User: What surface does this minibinder cover on its target, the MepB protein from Lishizhenia?

Target sequence: MISSFKLIFNNLNNYVEETESKEYWSSRFEVNQTHFLGRKSKKTPTKKGEFVTLWKRVQGKTHPFEQKDKLDFVVILNQEESGYFLFSKSVLTEKGIIQSSGTKGKCGFRLYFPHEKELNKQASKTQLWQKDYYHSLP

Starting binder: MSFEEVGEEIVKLIRELLKQGKTAKEINAAIREKLKEFEKEDPSVRYKFDLVKYDDNIYAIVLYLDKNGINVQRHFIAKADSQ

Predicted complex (target, then binder):
Amino acid sequence: MISSFKLIFNNLNNYVEETESKEYWSSRFEVNQTHFLGRKSKKTPTKKGEFVTLWKRVQGKTHPFEQKDKLDFVVILNQEESGYFLFSKSVLTEKGIIQSSGTKGKCGFRLYFPHEKELNKQASKTQLWQKDYYHSLP
Amino acid sequence: MSFEEVGEEIVKLIRELLKQGKTAKEINAAIREKLKEFEKEDPSVRYKFDLVKYDDNIYAIVLYLDKNGINVQRHFIAKADSQ
């Protein structure tokens, strides 16, 4: 898991694997004083795209990340490790994934890659905004 | 233009827009457009940007994505105690 993120980030430091959500490579690290959450999305049966969890534990319960939390970006490798999404906290808040005063947030969400075809209307809208944040690995 | 020069241009533009009373949303939009101009000049590079608040300070974070990976700059912009 850390070796895959080291292929993406120069000077990655303070890497921590979380004890929970290990199947999604839940981790955190820093690059030049900037705080990143690391994840790896997974294919799920019967659905296009991939799924990823993005939550913290508050008083024993899963909870969306919040605008106030000490994170700046989330990087999500796809299951094949052929590319990744890189989202800022601001974008994830705007899209209702990170909780703020105007949004409830989510504990997980779906990713649709630019090469996915024949998506339904809702998934196509999601793919459209997500494509600007996708980057191929060599 | 170097990553350092890009960072200097971005900081200058953010401070100018703050002096004009622009909102964070307007600043983000203007900076994203400026970064697209830099990407046109060098298509092998991509940029990502966000404004963040730590304690009472506002910082700009710029990510520079090229064939060697992601490099990160963090720039102090202003104190965050305005309304």

Reply: The binder lays its three strands across a patch of target strands bordered by helices and loops. The patch includes the target's Phe36, Phe73, Tyr84 and Leu86, with polar residues such as Asp72, Ser90, Asp132 and His135 around them. Every structure and every shift in binding here comes from computation, with no measurement to confirm it.

User: Is Leu63Met predicted to enhance affinity over the starting design, our first incumbent?

Reply: No, predicted affinity is diminished. Leu63, on the binder's second strand, rests against the target's Phe36, Phe73 and Leu86. The variant cannot be placed reliably, so its contacts are unknown. Methionine is also hydrophobic, but its longer, more flexible chain may fit this patch less well.

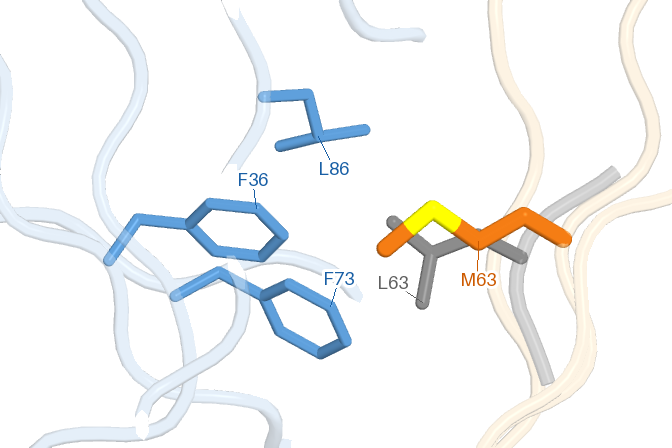
Leu63Met beside the target's Phe36, Phe73 and Leu86, with the old side chain gray, the new one orange and target residues blue. Dashes in these pictures mark polar contacts in a single prediction; a bond that most other predictions lack is treated as absent in the text.

User: Would Tyr54Gln/Arg74Thr be expected to make the binder better?

Reply: Probably not; it looks far worse. Tyr54, on the first strand, lies against the target's Lys70 and Asp72 and hydrogen-bonds to the latter. Arg74, on the third, touches the target's Gln33 and bonds to its backbone. No dependable pose emerges, and the cost cannot be divided between the replacements.

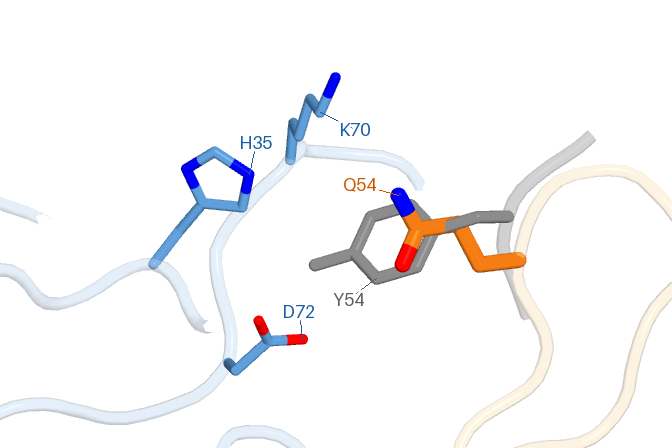
Tyr54Gln with the target's His35, Lys70 and Asp72.

User: Does Asn71Tyr/Arg74Glu lose or gain predicted affinity?

Reply: It loses a great deal in the prediction, and its placement is uncertain. Asn71, on the third strand, hydrogen-bonds to the target's Asn10, and tyrosine is much bulkier. Glutamate reverses Arg74's charge and cannot donate its bond to the target's Gln33 backbone. Either change could be responsible.

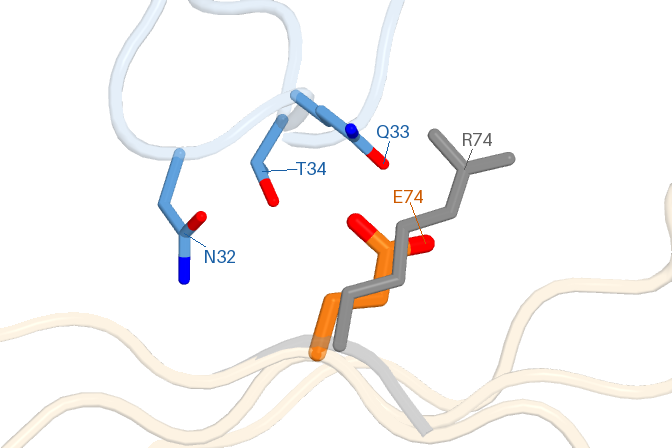
Arg74Glu, laid onto the earlier design's pose, near the target's Asn32, Gln33 and Thr34.

User: Would the modelled binder bind better or worse after Lys53Val/Leu65Val?

Reply: Far better, by prediction, and this becomes the incumbent. Position 53, on the first strand, has no lasting target contact either way, while position 65, on the second, keeps touching the target's His135. Elsewhere, the binder's Arg32, Arg46 and Lys48 gain contacts with the target's Ser90, His135 and Leu86 respectively, though Ile70 loses its backbone bond to the target's Asn10. Valine favors strands, so the pair may steady or reseat the sheet, but neither earns the credit alone.

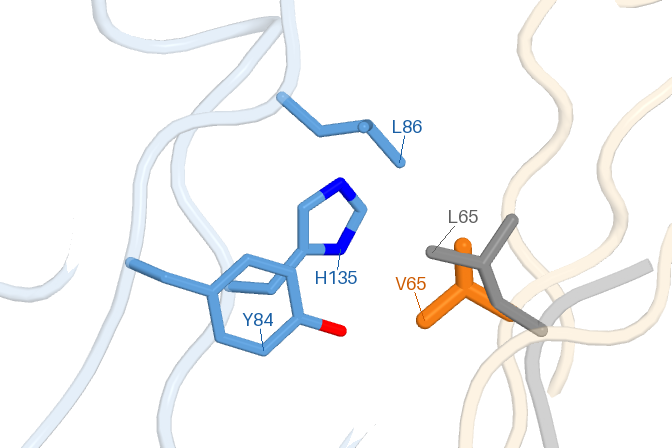
Leu65Val with the target's Tyr84, Leu86 and His135.

User: Is Lys48His predicted to retain less affinity than the incumbent?

Reply: No, it is predicted to hold more, and it is carried forward. Lys48, on the first strand, touches the target's Leu86 and Tyr133 and hydrogen-bonds to His135 and the Asp132 backbone. Histidine gives up that backbone bond, keeps the rest and also nestles against His135. A compact polar ring seems to suit this partly aromatic spot.

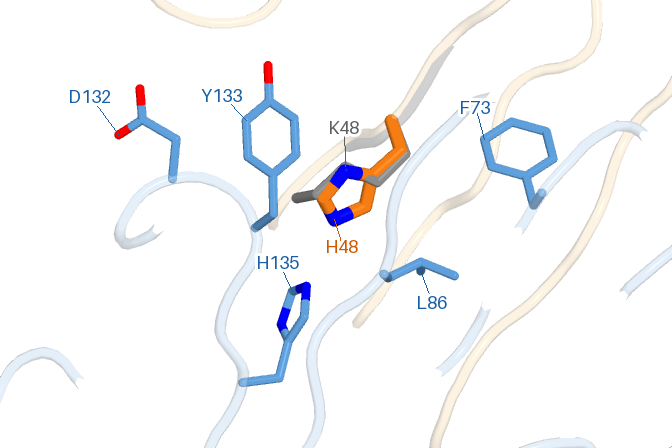
Lys48His among the target's Phe73, Leu86, Asp132, Tyr133 and His135.

User: Does Phe49Met show enhanced affinity in the predictions?

Reply: No, predicted affinity is comparable, so Phe49 stays. Either side chain at this first-strand position only grazes the target's Phe73 and Ser88, which may explain the tolerance. Nearby, the binder's Asn28 takes over from Arg32 in bonding to the target's Ser90.

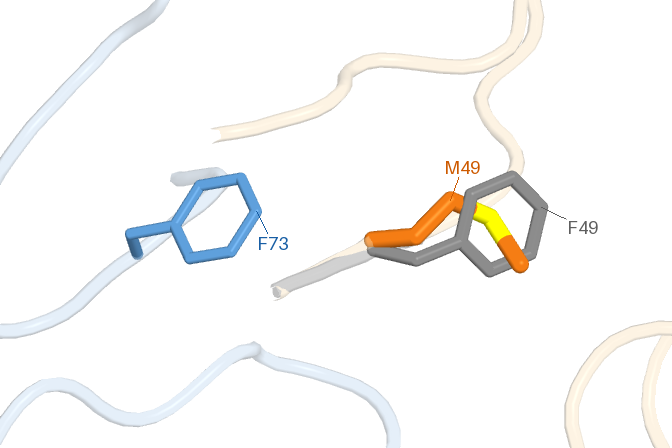
Phe49Met near the target's Phe73.

User: Would Asn71Asp/Asp81Ser be expected to improve the binder?

Reply: Probably, yes, and both replacements enter the incumbent. Asn71 by now only brushes the target's Asn10, and aspartate makes no persistent contact; neither does loop position 81, before or after. The binder's Asp50 gains a bond to the target's Lys89 backbone, while Ile70 and Val72 shed some contacts. These shifts do not clearly explain the gain.

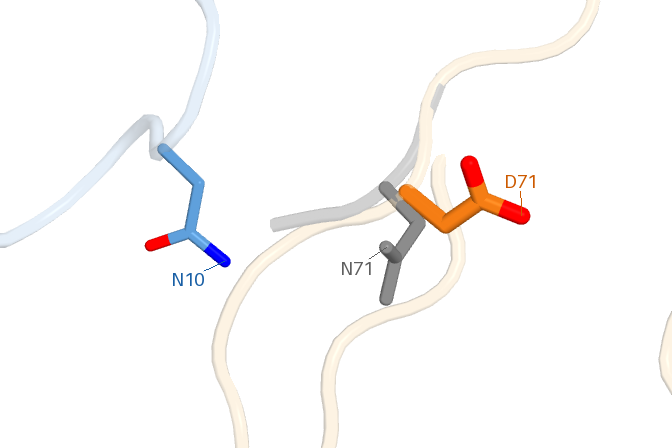
Asn71Asp near the target's Asn10.

User: Is His48Lys/Tyr54Phe computed to lose or gain affinity?

Reply: It is computed to lose heavily. Lysine regains the bond to the target's Asp132 backbone but gives up the Tyr133 contact and the His135 hydrogen bond. Phenylalanine, lacking a hydroxyl, leaves the target's Asp72 for Lys70. The binder's third strand gains bonds, but its Arg32 loses the target's Ser90, and its Lys36 loses a salt bridge to Asp132. This trial alone cannot apportion the cost.

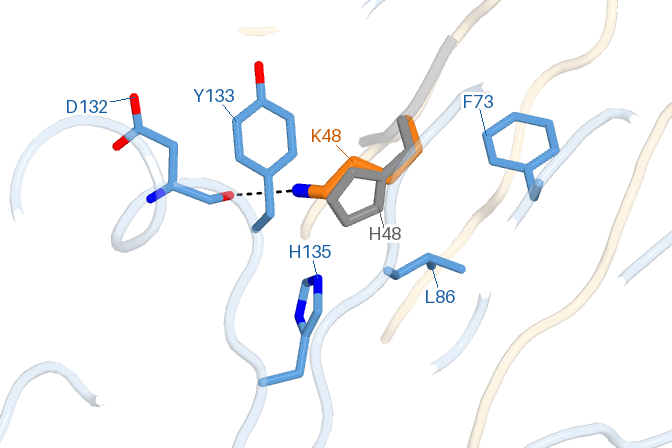
His48Lys with the target's Phe73, Leu86, Asp132, Tyr133 and His135.

User: Would predicted binding be better or worse after Tyr54Val?

Reply: Neither, it is expected to be similar, and Tyr54 remains. Valine gives up tyrosine's hydrogen bond and contact with the target's Asp72, while the binder's Arg74 regains its bond to the target's Gln33 backbone. The Asp72 bond therefore looks dispensable, and its removal alone is unlikely to explain the earlier losses.

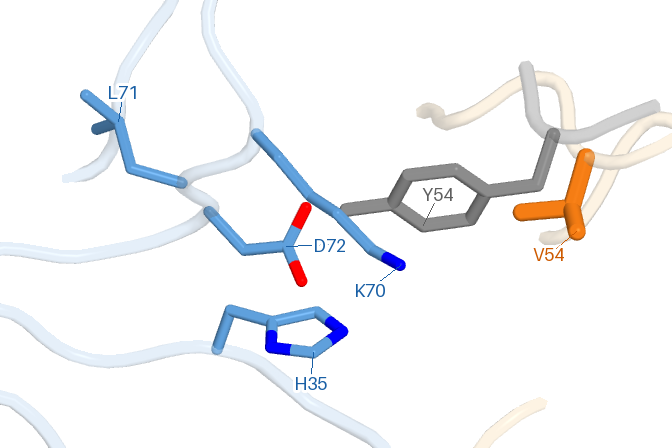
Tyr54Val beside the target's His35, Lys70, Leu71 and Asp72.

User: Is Asn28Leu/Arg74Ala expected to retain less affinity?

Reply: Yes, it retains less in the prediction. Position 28, on the binder's second helix, only skims the target's Ser90 with either residue. Alanine is too short to keep Arg74's contact with the target's Gln33, and gains elsewhere on the third strand do not compensate. Every Arg74 replacement so far accompanies a loss, which suggests that it helps, but each comes with a second change.

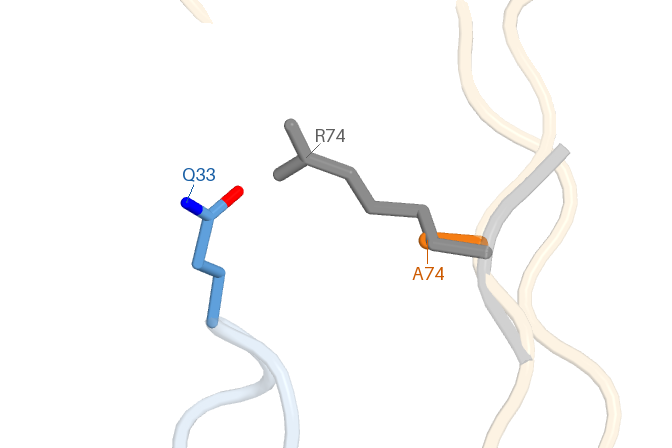
Arg74Ala near the target's Gln33.

User: Does Arg46Leu/Val52Asn enhance modelled affinity over the incumbent?

Reply: No, modelled affinity is diminished. Both positions lie on the first strand. Arg46 hydrogen-bonds to the target's His135 and the backbones of Asp132 and Tyr134, whereas leucine merely leans on His135. Asn52 adds a bond to the target's Asp72, which valine hardly reaches, but the binder's Arg32 and Lys36 lose bonds too. Removing arginine's hydrogen-bond donors is a plausible cause, though it is not isolated.

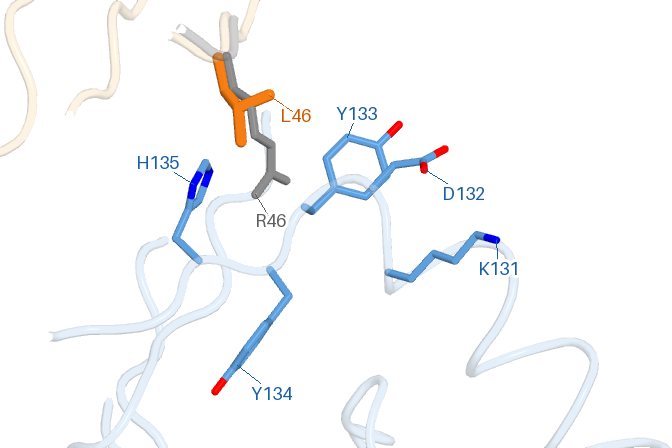
Arg46Leu beside the target's Lys131, Asp132, Tyr133, Tyr134 and His135.

User: Would Leu63Val make the binder better, as modelled?

Reply: Probably not; it looks unchanged, and Leu63 is kept. Valine still meets the target's Phe73 and Leu86 but falls short of Phe36, while the binder's Val72 picks up the target's Phe9. Given the methionine result, this patch seems to accept a shorter branched side chain more readily than a longer one.

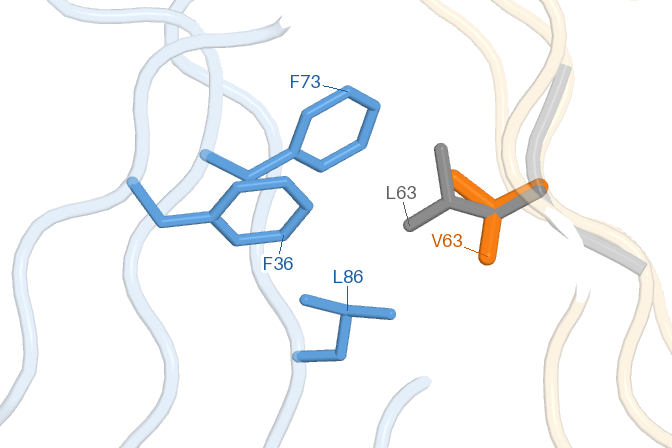
Leu63Val against the target's Phe36, Phe73 and Leu86.

User: Do the predictions have Asn28Lys/Ile70Lys losing or gaining affinity?

Reply: They have it losing sharply, with no trustworthy pose. Asn28 has little contact with the target, whereas Ile70, on the third strand, sits against the target's Ile8, Phe9 and Tyr84. A charge in that hydrophobic cluster is the likelier problem, although Lys28 may contribute.

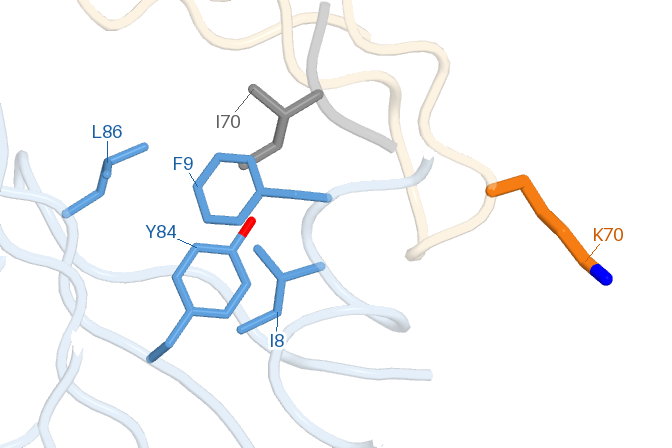
Ile70Lys, laid onto the earlier design's pose, with the target's Ile8, Phe9, Tyr84 and Leu86.

User: Would the binder be expected to bind better or worse after Asp50Ser/Leu63Gln?

Reply: Far worse, the prediction says, and the binding arrangement is unresolved. Asp50, on the first strand, touches the target's Ser88 and accepts hydrogen bonds from Ser90 and the Lys89 and Ser90 backbones. Serine is shorter and uncharged, so it may not sustain that network. Glutamine meanwhile puts a polar amide against the target's Phe36, Phe73 and Leu86. Either could account for the drop.

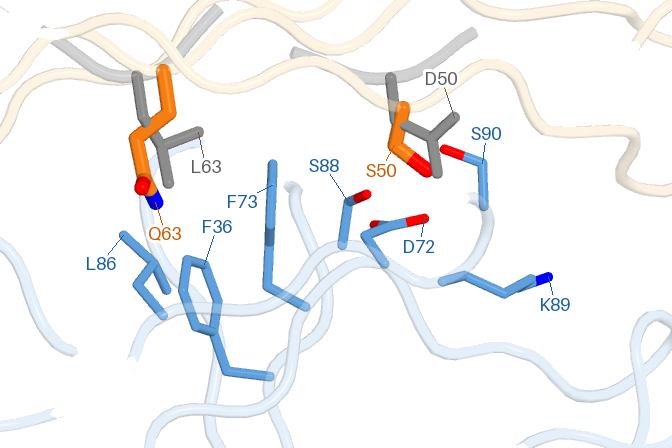
Asp50Ser/Leu63Gln with the target's Phe36, Asp72, Phe73, Leu86, Ser88, Lys89 and Ser90.

User: Is His48Lys/Val65Gln computed to retain less affinity?

Reply: Yes, it is computed to retain far less. Lys48 trades all of histidine's contacts for a bond to the target's Asp132 backbone. Gln65 stays against the target's His135 and adds hydrogen bonds to it and Tyr84. However, the binder's Arg32 lets go of the target's Ser90 and Glu94, and its Lys36 lets go of Asp132. The new bonds apparently fail to offset these losses.

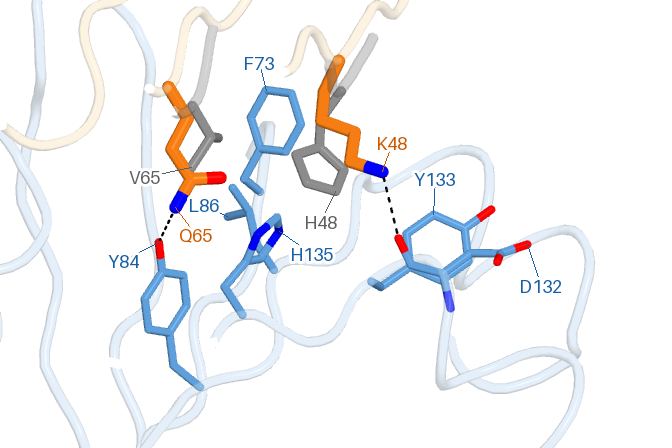
His48Lys/Val65Gln with the target's Phe73, Tyr84, Leu86, Asp132, Tyr133 and His135.

User: Does His48Lys by itself show enhanced predicted affinity?

Reply: No, predicted affinity is diminished. Lysine keeps histidine's partners here and adds the target's Asp132 backbone, and the third strand gains bonds. Yet the binder's Arg32 loses the target's Ser90, and its Asp50 loses the Lys89 backbone, so histidine may seat the binder better. The drop is smaller than with Tyr54Phe or Val65Gln alongside, suggesting that each adds a cost when lysine is present.

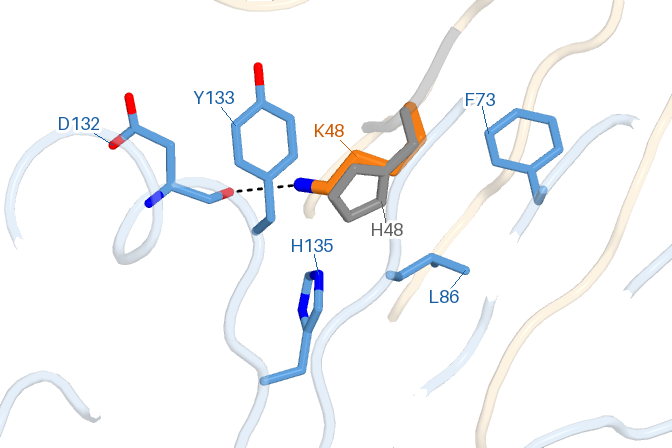
His48Lys among the target's Phe73, Leu86, Asp132, Tyr133 and His135.

User: Would Val52Ile be expected to make the binder better?

Reply: Probably not; it looks unchanged, so Val52 stays. Both residues make only glancing contact with the target's Asp72. The binder's Tyr54 loses its hold on Asp72 at no evident cost, consistent with Tyr54Val.

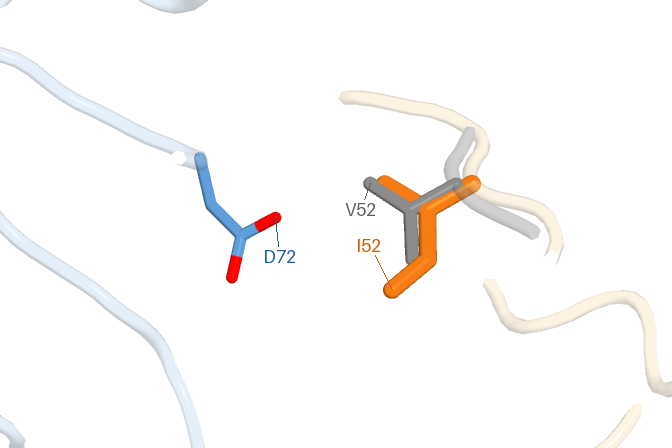
Val52Ile near the target's Asp72.

User: Which design comes out best overall, and what does this target want from a binder?

Reply: The best carries Lys48His/Lys53Val/Leu65Val/Asn71Asp/Asp81Ser. It is predicted to bind far better than the start, with a confidently modelled interface.

Final binder: MSFEEVGEEIVKLIRELLKQGKTAKEINAAIREKLKEFEKEDPSVRYHFDLVVYDDNIYAIVLYVDKNGIDVQRHFIAKASSQ

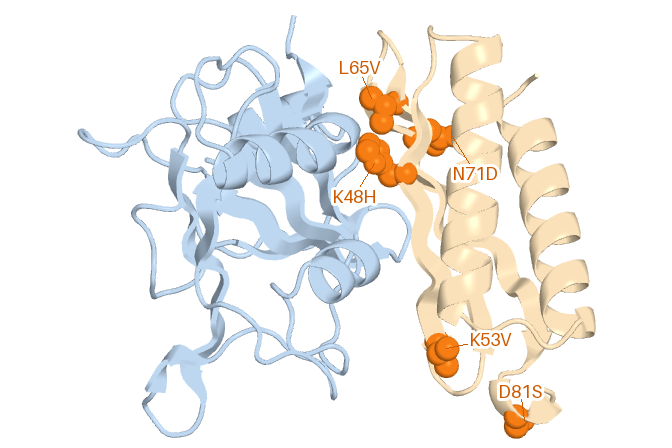
The final complex, with the target pale blue, the binder pale orange and side chains that differ from the start as orange spheres.

The predictions favor branched hydrophobic side chains across the binder's sheet: leucine or valine at 63 against the target's Phe73 and Leu86, Val65 against His135, and Ile70 against Ile8, Phe9 and Tyr84. The binder's Ile61 and Val72 extend this surface but are never varied.

Around it, they favor His48 by the target's Leu86, Tyr133 and His135, Arg46 donating bonds to the Asp132 and Tyr134 backbones, Asp50 accepting bonds at Lys89 and Ser90, and Arg74 by Gln33. Of these, only His48 is tested alone. The binder's Arg32 and Lys36 add salt bridges to the target's Glu94 and Asp132, while positions 49, 52 and 54 tolerate Met, Ile and Val respectively.

The predictions disfavor methionine at 63, lysine at 48 and, on evidence from paired replacements, polar or charged side chains at 63, 65 and 70. They also show that added hydrogen bonds do not guarantee stronger predicted binding.